# Fitting a nanobody to a SapC family protein

How can a binder cover greasy side chains without leaving the charges beside them unsatisfied? This site on a SapC family protein from Sphingomonadales mixes leucine and valine with acidic and basic residues, and includes a strand whose backbone offers hydrogen bonds. The binder is a 118-residue nanobody. All structures and binding effects here are computed estimates that only experiments could confirm.

Target sequence: MADQLVALNSHEHRSLRLRQRHSEAAHFTEIMPSEFAGAAASCPILLAKSPETGAFYVGAMFGFKPGENLLSDHRDGAAPTYRTLDQQREGFYVSEDEIAIDPTCPRFSEYEGELLFDMDGRPATPLRHIRRVLTQLVTGKHESETFTATLLRLKLIEPIDISLNFDDGEKLVLQGLYTVSLDTVNELEDSAVLDLFRKGYLQLIYTMVGSLKHVSALAHIRNHRLSRAA

Starting nanobody: QVQLVESGGGLVQPGGSLRLSCVASGFTLSRYSMNWFRQAPGKEREFVAGVRAVGGETYYADSVKGRFTVSRDDAKNTVYLQMNSLKPEDTGVYYCKRGGGVGFVYLWGQGTQVTVSS

In silico complex, binder last:
């Protein structure tokens, strides 16, 4: 892909607007620790390895296959979709200490939506929100790396095999996913447990593990869609 | 100017060693995970090795594990790739990449050629 990103500035983009449109999250989308609580209301939260580097990261599951989102609200009126920070920043990028944009992103318009800049060239409400989202992504990346490094150092990460059978006879085996072993957490020395507690990591761990019940909820939604199509 | 510049490539015999350097300018290296990729002619870029900013954790592709060592010297704004026991399969252009993430602009170096000739 050619580099199409341009620096956002109040002069060149004074008429640029942001539409209220939202792309669906990919079936498995990286989230920051600050997102765990919101995502856990509807999404399984799991670890996976980066296909590029093999490094662990944490994601929210929205579907079982590439291209699938079972939590989208555009057909059967299912529960509202949690919107990740990645979805919220769509079209906007951090470039050192500046914001860059992809001007071909469908969120941008000169005719529809709210202006990014006010009449004085200052950030308007939608751009102020984007700045907060991008700041949360920058801070969250470091927090996520610290969290996953701690899990790895304490050997708390374990693989999880998820096998699903659907009403149409399809069988899905989800591979390359990981969770936290609560048995291993229970066997940690007291000082390690206290450290996890003081850093707020126990909260993140229990949120992740508790969220796994949503796998069956996603499977139910998928089967419901299959029965309606029949 | 924000950039990454690789150096240290060259021609080496199988079994030999090379040390690649990646010097960052225009930003503070210590805030970023740094990765090495390589690209052989006619192939896609592939991950080689990386080092995280936090904790210094290192990662290696299976094909280089045990032979290559990645390290960082944040005081010199430099990342290194020590390549030992080189094989003809290691031939390619080696690129340094500033760790990408959700919402970050990618930053790649220009690359340095490594040729392992039998």

Numbering runs sequentially along each chain, not by an antibody scheme. At the start, the nanobody's third binding loop, CDR3, pairs its backbone with target Val94 and forms salt bridges to target Glu52 and Glu96. CDR1 and CDR2 meet the target helix bearing His142 and Glu145. Each new design alters the best one so far, called the working design.

## 1. R31S/R52Y/G100T/G103A

What happens when arginines in CDR1 and CDR2 are replaced and two CDR3 glycines gain side chains?

Result: This design is far inferior by the score, so the starting nanobody remains the working design. There, binder Arg52 hydrogen-bonds to target Thr148 and the backbone of target Phe56, while the backbones of binder Arg31 and Gly103 bond to target His142 and Val94, respectively. The variant cannot be placed reliably on the target, leaving it unclear which change does the harm.

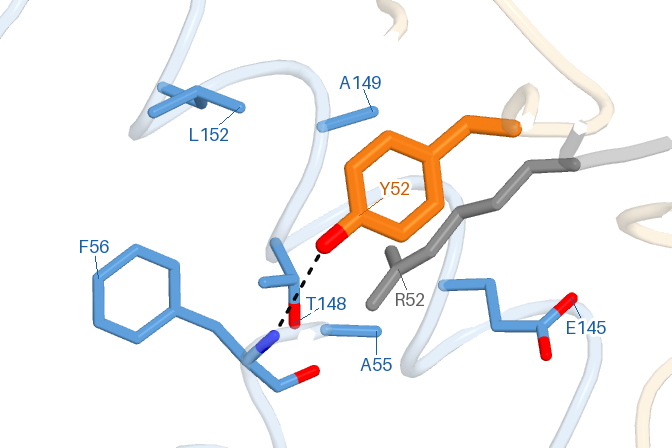
R52Y near target Phe56, Glu145 and Thr148, with the old side chain gray, the new one orange and target residues blue. Here and below, any dashes link polar atoms that lie close in one sampled model; the text counts only contacts that most of the models share.

## 2. S33N/F104S

How does the binder fare with an amide in CDR1 and serine in place of a CDR3 ring?

Result: The pair is expected to enhance affinity, and both changes enter the working design. Binder Asn33 keeps the hydrogen bond that serine made to target Glu145. Binder Phe104 rested against target Val138, whereas Ser104 only grazes target Val94. Elsewhere, binder Arg52 loses its bonds to target Phe56 and Thr148. These contacts are mostly losses and do not explain the gain.

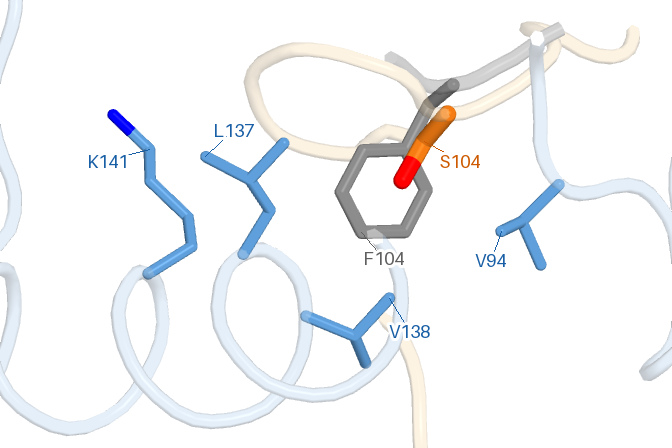
F104S beside target Val94, Leu137, Val138 and Lys141.

## 3. A53S/G100L

What comes of adding a hydroxyl in CDR2 and a leucine in CDR3?

Result: A large reduction in affinity is expected, and the working design stands. Neither binder Ala53 nor Gly100 touches the target consistently, and the variant has no dependable binding geometry. Even residues outside the interface can influence loop shape, which may be the cause here.

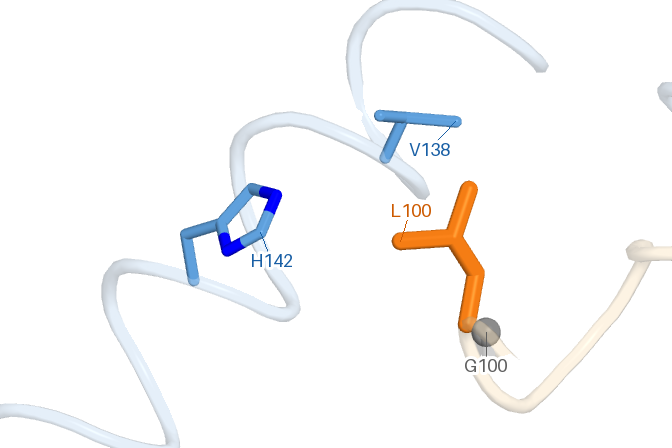
G100L with target Val138 and His142.

## 4. R31L/Y59I/G103S

What if aliphatic side chains enter CDR1 and CDR2 while a CDR3 glycine becomes serine?

Result: By the score this design is far inferior, and it is set aside. Binder Arg31 and Tyr59 only brush the target in the working design, but Gly103 makes a backbone hydrogen bond with target Val94. Glycine permits backbone angles that other residues resist, so serine might disturb that pairing. The variant's placement is too uncertain to check this.

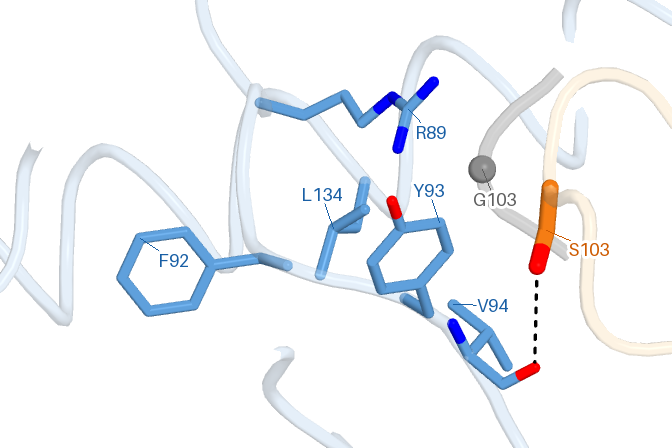
G103S near target Phe92, Tyr93 and Val94.

## 5. N33L/V54G/R98N/V102A

What follows from trimming two valines, exchanging an amide for leucine and removing a positive charge?

Result: These changes are expected to reduce affinity sharply, and none is kept. Leucine cannot reproduce the side-chain hydrogen bond from binder Asn33 to target Glu145, nor can asparagine replace the salt bridge from binder Arg98 to target Glu96. Alanine also offers less surface where binder Val102 meets target Glu30, Asp86 and Leu137. Any of these could matter, but no trustworthy model of the complex emerges.

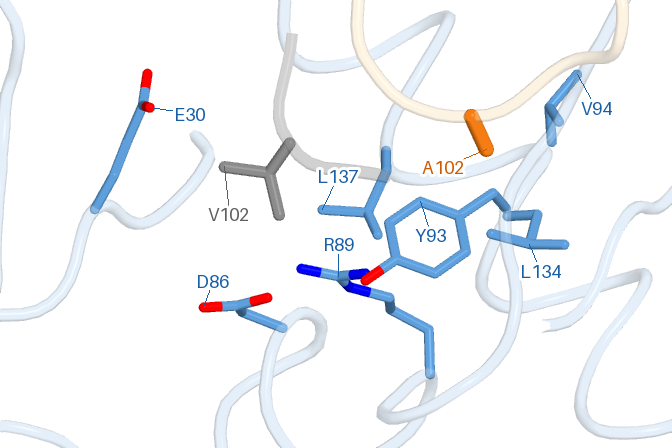
V102A, with the variant laid onto the earlier design's pose, among target Glu30, Asp86, Arg89 and Leu137.

## 6. G100L/S104Q

How does CDR3 respond to larger side chains at two positions?

Result: The design is inferior by the score, so design 2 remains the working design. Binder Leu100 reaches target Thr53, where glycine had no lasting contact. Binder Gln104 lies against target Val138, replacing serine's faint touch on target Val94. The added contacts do not account for the decline, a reminder that touching more of the target need not help.

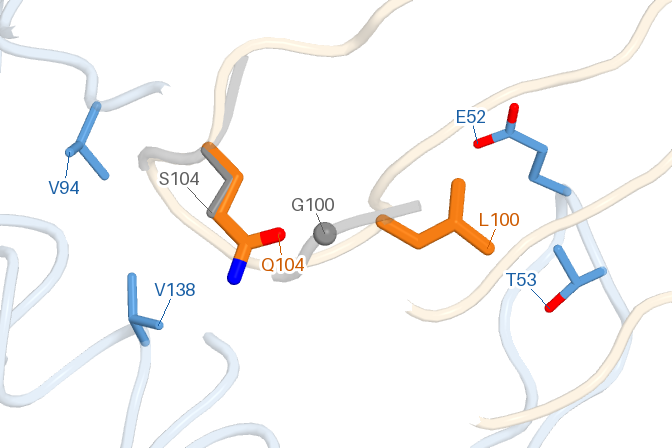
G100L/S104Q with target Glu52, Thr53, Val94 and Val138.

## 7. R52Q/A53S/G55T

What is the effect of three neutral, polar replacements in CDR2?

Result: This design is superior by the score and becomes the working design. Binder Gln52 still leans on target Glu145, though it lacks arginine's hydrogen bond to that residue's backbone. Binder Ser53 now lightly touches target His142, and binder Thr55 skims target Glu145, Thr146 and Ala149. Modest polar groups may suit this largely polar helix face, but no single change can take the credit.

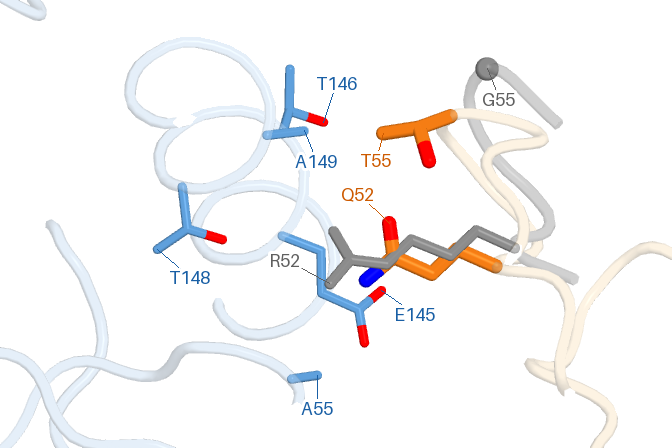
R52Q/G55T beside target Glu145, Thr146, Thr148 and Ala149.

## 8. V54D/G101Q/S104E

What do two acidic side chains and a new glutamine do to the design?

Result: Affinity is expected to fall steeply, and the changes are dropped. In the working design, binder Val54 rests on target His142, binder Gly101 grazes target Lys141, and binder Ser104 brushes target Val94 and Val138. A carboxylate beside those valines might lose water without gaining a partner. That remains an inference, since the variant has no reliable placement.

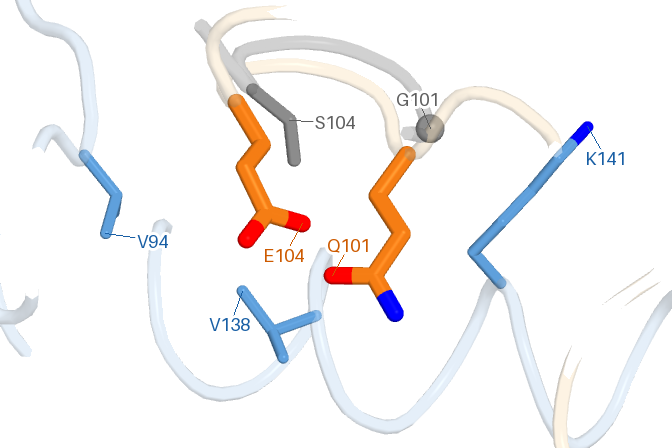
G101Q/S104E near target Val94, Val138 and Lys141.

## 9. G99T/G100L

What if neighboring CDR3 glycines become threonine and leucine?

Result: Together they are expected to enhance affinity, and both are carried forward. Neither glycine had a stable target contact, nor does binder Thr99, but Leu100 now settles against target Val138, Lys141 and His142. Binder Ser53 gains a hydrogen bond to target His142, while binder Val102 loses contact with target Leu137.

G100L also appears in the inferior designs 3 and 6, so its value seems to depend on context. Binder Thr99 or the revised CDR2 may help steer the leucine toward the helix.

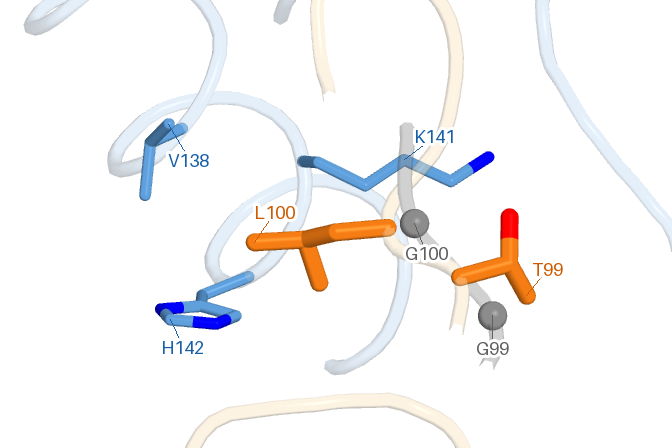
G99T/G100L with target Val138, Lys141 and His142.

## 10. E57I/V102I/S104Q/Y106D

How do two isoleucines, a glutamine and an aspartate fare together?

Result: The combination is superior by the score and becomes the working design. Binder Ile102 contacts target Glu30, Asp86, Arg89 and Leu137, where valine had retained only Asp86. Its extra carbon plausibly fills space between the leucine and the carbon stems of the charged residues.

Binder Ile57 sits against target Ala149, which glutamate scarcely reached, and binder Gln104 makes fuller contact with target Val138. Binder position 106 has no steady contact before or after. The overall gain comes despite a lost hydrogen bond between binder Tyr32 and target Glu96.

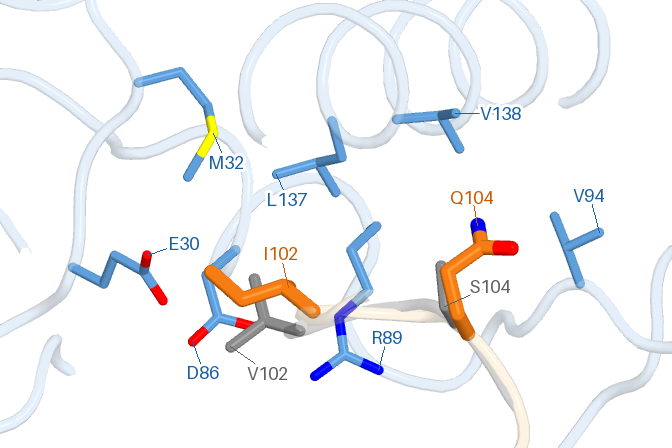
V102I/S104Q among target Glu30, Asp86, Arg89, Leu137 and Val138.

## 11. Q52S/I102V

What happens when one side chain in CDR2 and one in CDR3 are shortened?

Result: The score marks this design as far inferior, and neither change is kept. Binder Ser52 hardly reaches target Glu145, on which glutamine rested, and binder Val102 lacks isoleucine's contact with target Arg89. Binder Thr55 and Leu100 also lose their packing against target Glu145 and Val138, respectively. Shortening may therefore loosen the fit beyond the changed positions.

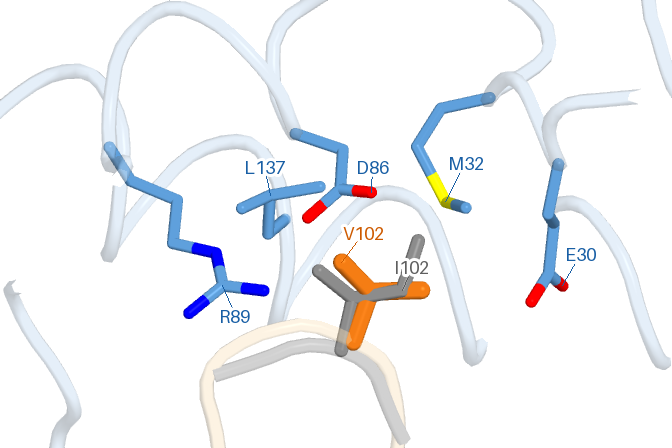
I102V near target Glu30, Asp86, Arg89 and Leu137.

## 12. Q52H/T55L/V105F

How does the interface take to histidine and leucine in CDR2, with phenylalanine in CDR3?

Result: Greatly reduced affinity is expected, leaving the working design unchanged. Binder Gln52 and Thr55 normally lie against target Glu145, while binder Val105 pairs its backbone with target Val94 and touches target Ser95. Bulkier groups could crowd either patch, although the variant's position is too uncertain to show this.

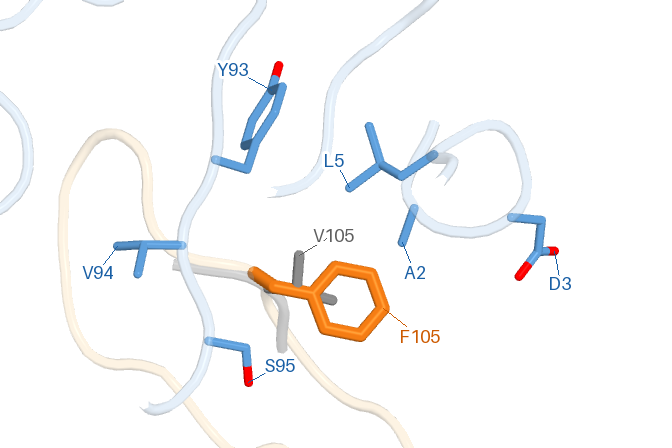
V105F beside target Leu5, Tyr93, Val94 and Ser95.

## 13. T28S/Q52Y/I102L/Q104F

What results from two new aromatic rings, a shifted branch at position 102 and a serine in CDR1?

Result: This design is far inferior by the score and is not adopted. Binder Leu102 adds contacts with target Met32 and Lys141 and a backbone hydrogen bond to target Arg89. Binder Phe104 spreads beyond target Val138 to Val94 and Leu134. Binder Tyr52 keeps contact with target Glu145, and binder position 28 stays outside the interface.

However, binder Thr55 loses its packing against target Glu145 and Ala149, as does binder Phe47 against target Glu52. Local gains may come at the expense of the wider fit.

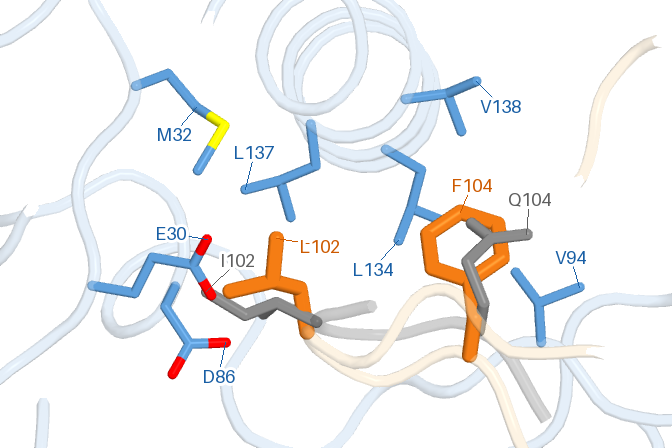
I102L/Q104F with target Met32, Asp86, Val94, Leu134 and Val138.

## 14. S53T/R98P/I102A

What if CDR3 receives proline and alanine while a CDR2 serine becomes threonine?

Result: The changes are expected to reduce affinity greatly and are discarded. Binder Pro98 loses arginine's salt bridge to target Glu96, and binder Ala102 keeps only target Asp86 among isoleucine's partners. Binder Thr53 gives up serine's light touch on target His142. Neighboring CDR2 contacts also disappear, suggesting a broadly weakened interface.

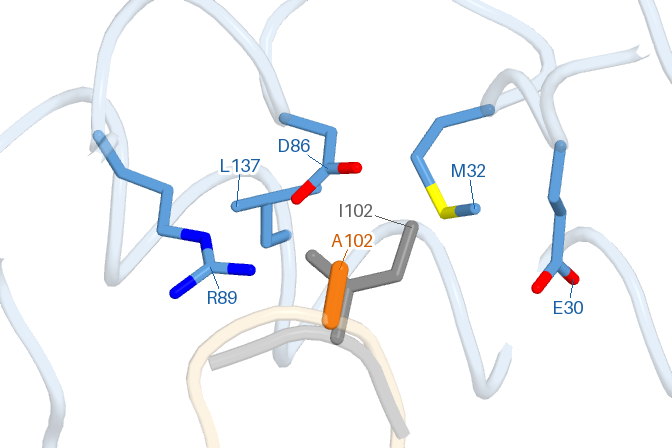
I102A among target Glu30, Asp86, Arg89 and Leu137.

## Which design comes out best?

Design 10 is the best overall and is far superior to the start by the score. It carries S33N/R52Q/A53S/G55T/E57I/G99T/G100L/V102I/F104Q/Y106D, and its interface is predicted with confidence.

Final nanobody: QVQLVESGGGLVQPGGSLRLSCVASGFTLSRYNMNWFRQAPGKEREFVAGVQSVTGITYYADSVKGRFTVSRDDAKNTVYLQMNSLKPEDTGVYYCKRTLGIGQVDLWGQGTQVTVSS

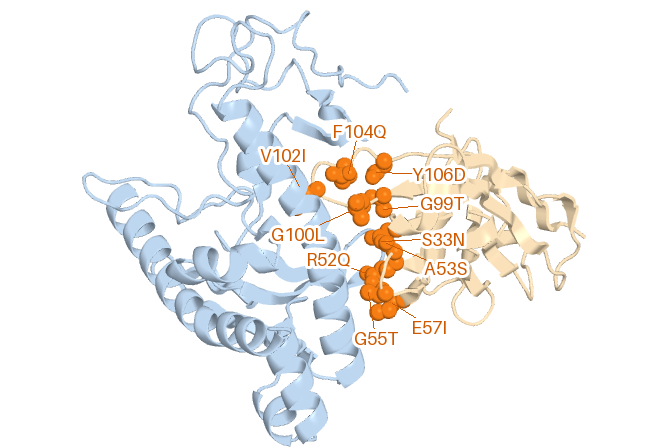
The whole final complex, with the target pale blue, the binder pale orange and side chains that differ from the start as orange spheres.

## What does this target want from a binder?

The predictions favor a CDR3 that pairs binder Gly103 and Val105 with the backbone of target Val94, while binder Lys97 and Arg98 supply positive charges for target Glu52 and Glu96. They also favor aliphatic side chains in this loop: Ile102 beside target Arg89 and Leu137, and Leu100, accompanied by Thr99, against target Val138 and His142. Neutral, polar serine or glutamine is accepted at binder position 104.

Along the helix, the favored binder meets target Glu145 with uncharged, polar Asn33, Gln52 and Thr55, and covers target Ala149 with Ile57. The binder's aromatic Phe37, Phe47 and Tyr59 cover the target stretch from Glu52 to Ala55.

The predictions disfavor designs that replace binder Gly103 or Arg98, shrink position 102, put rings at 52 or 105, or put acids at 54 and 104. Each of those changes comes alongside others, so these cautions apply most firmly to the combinations tried.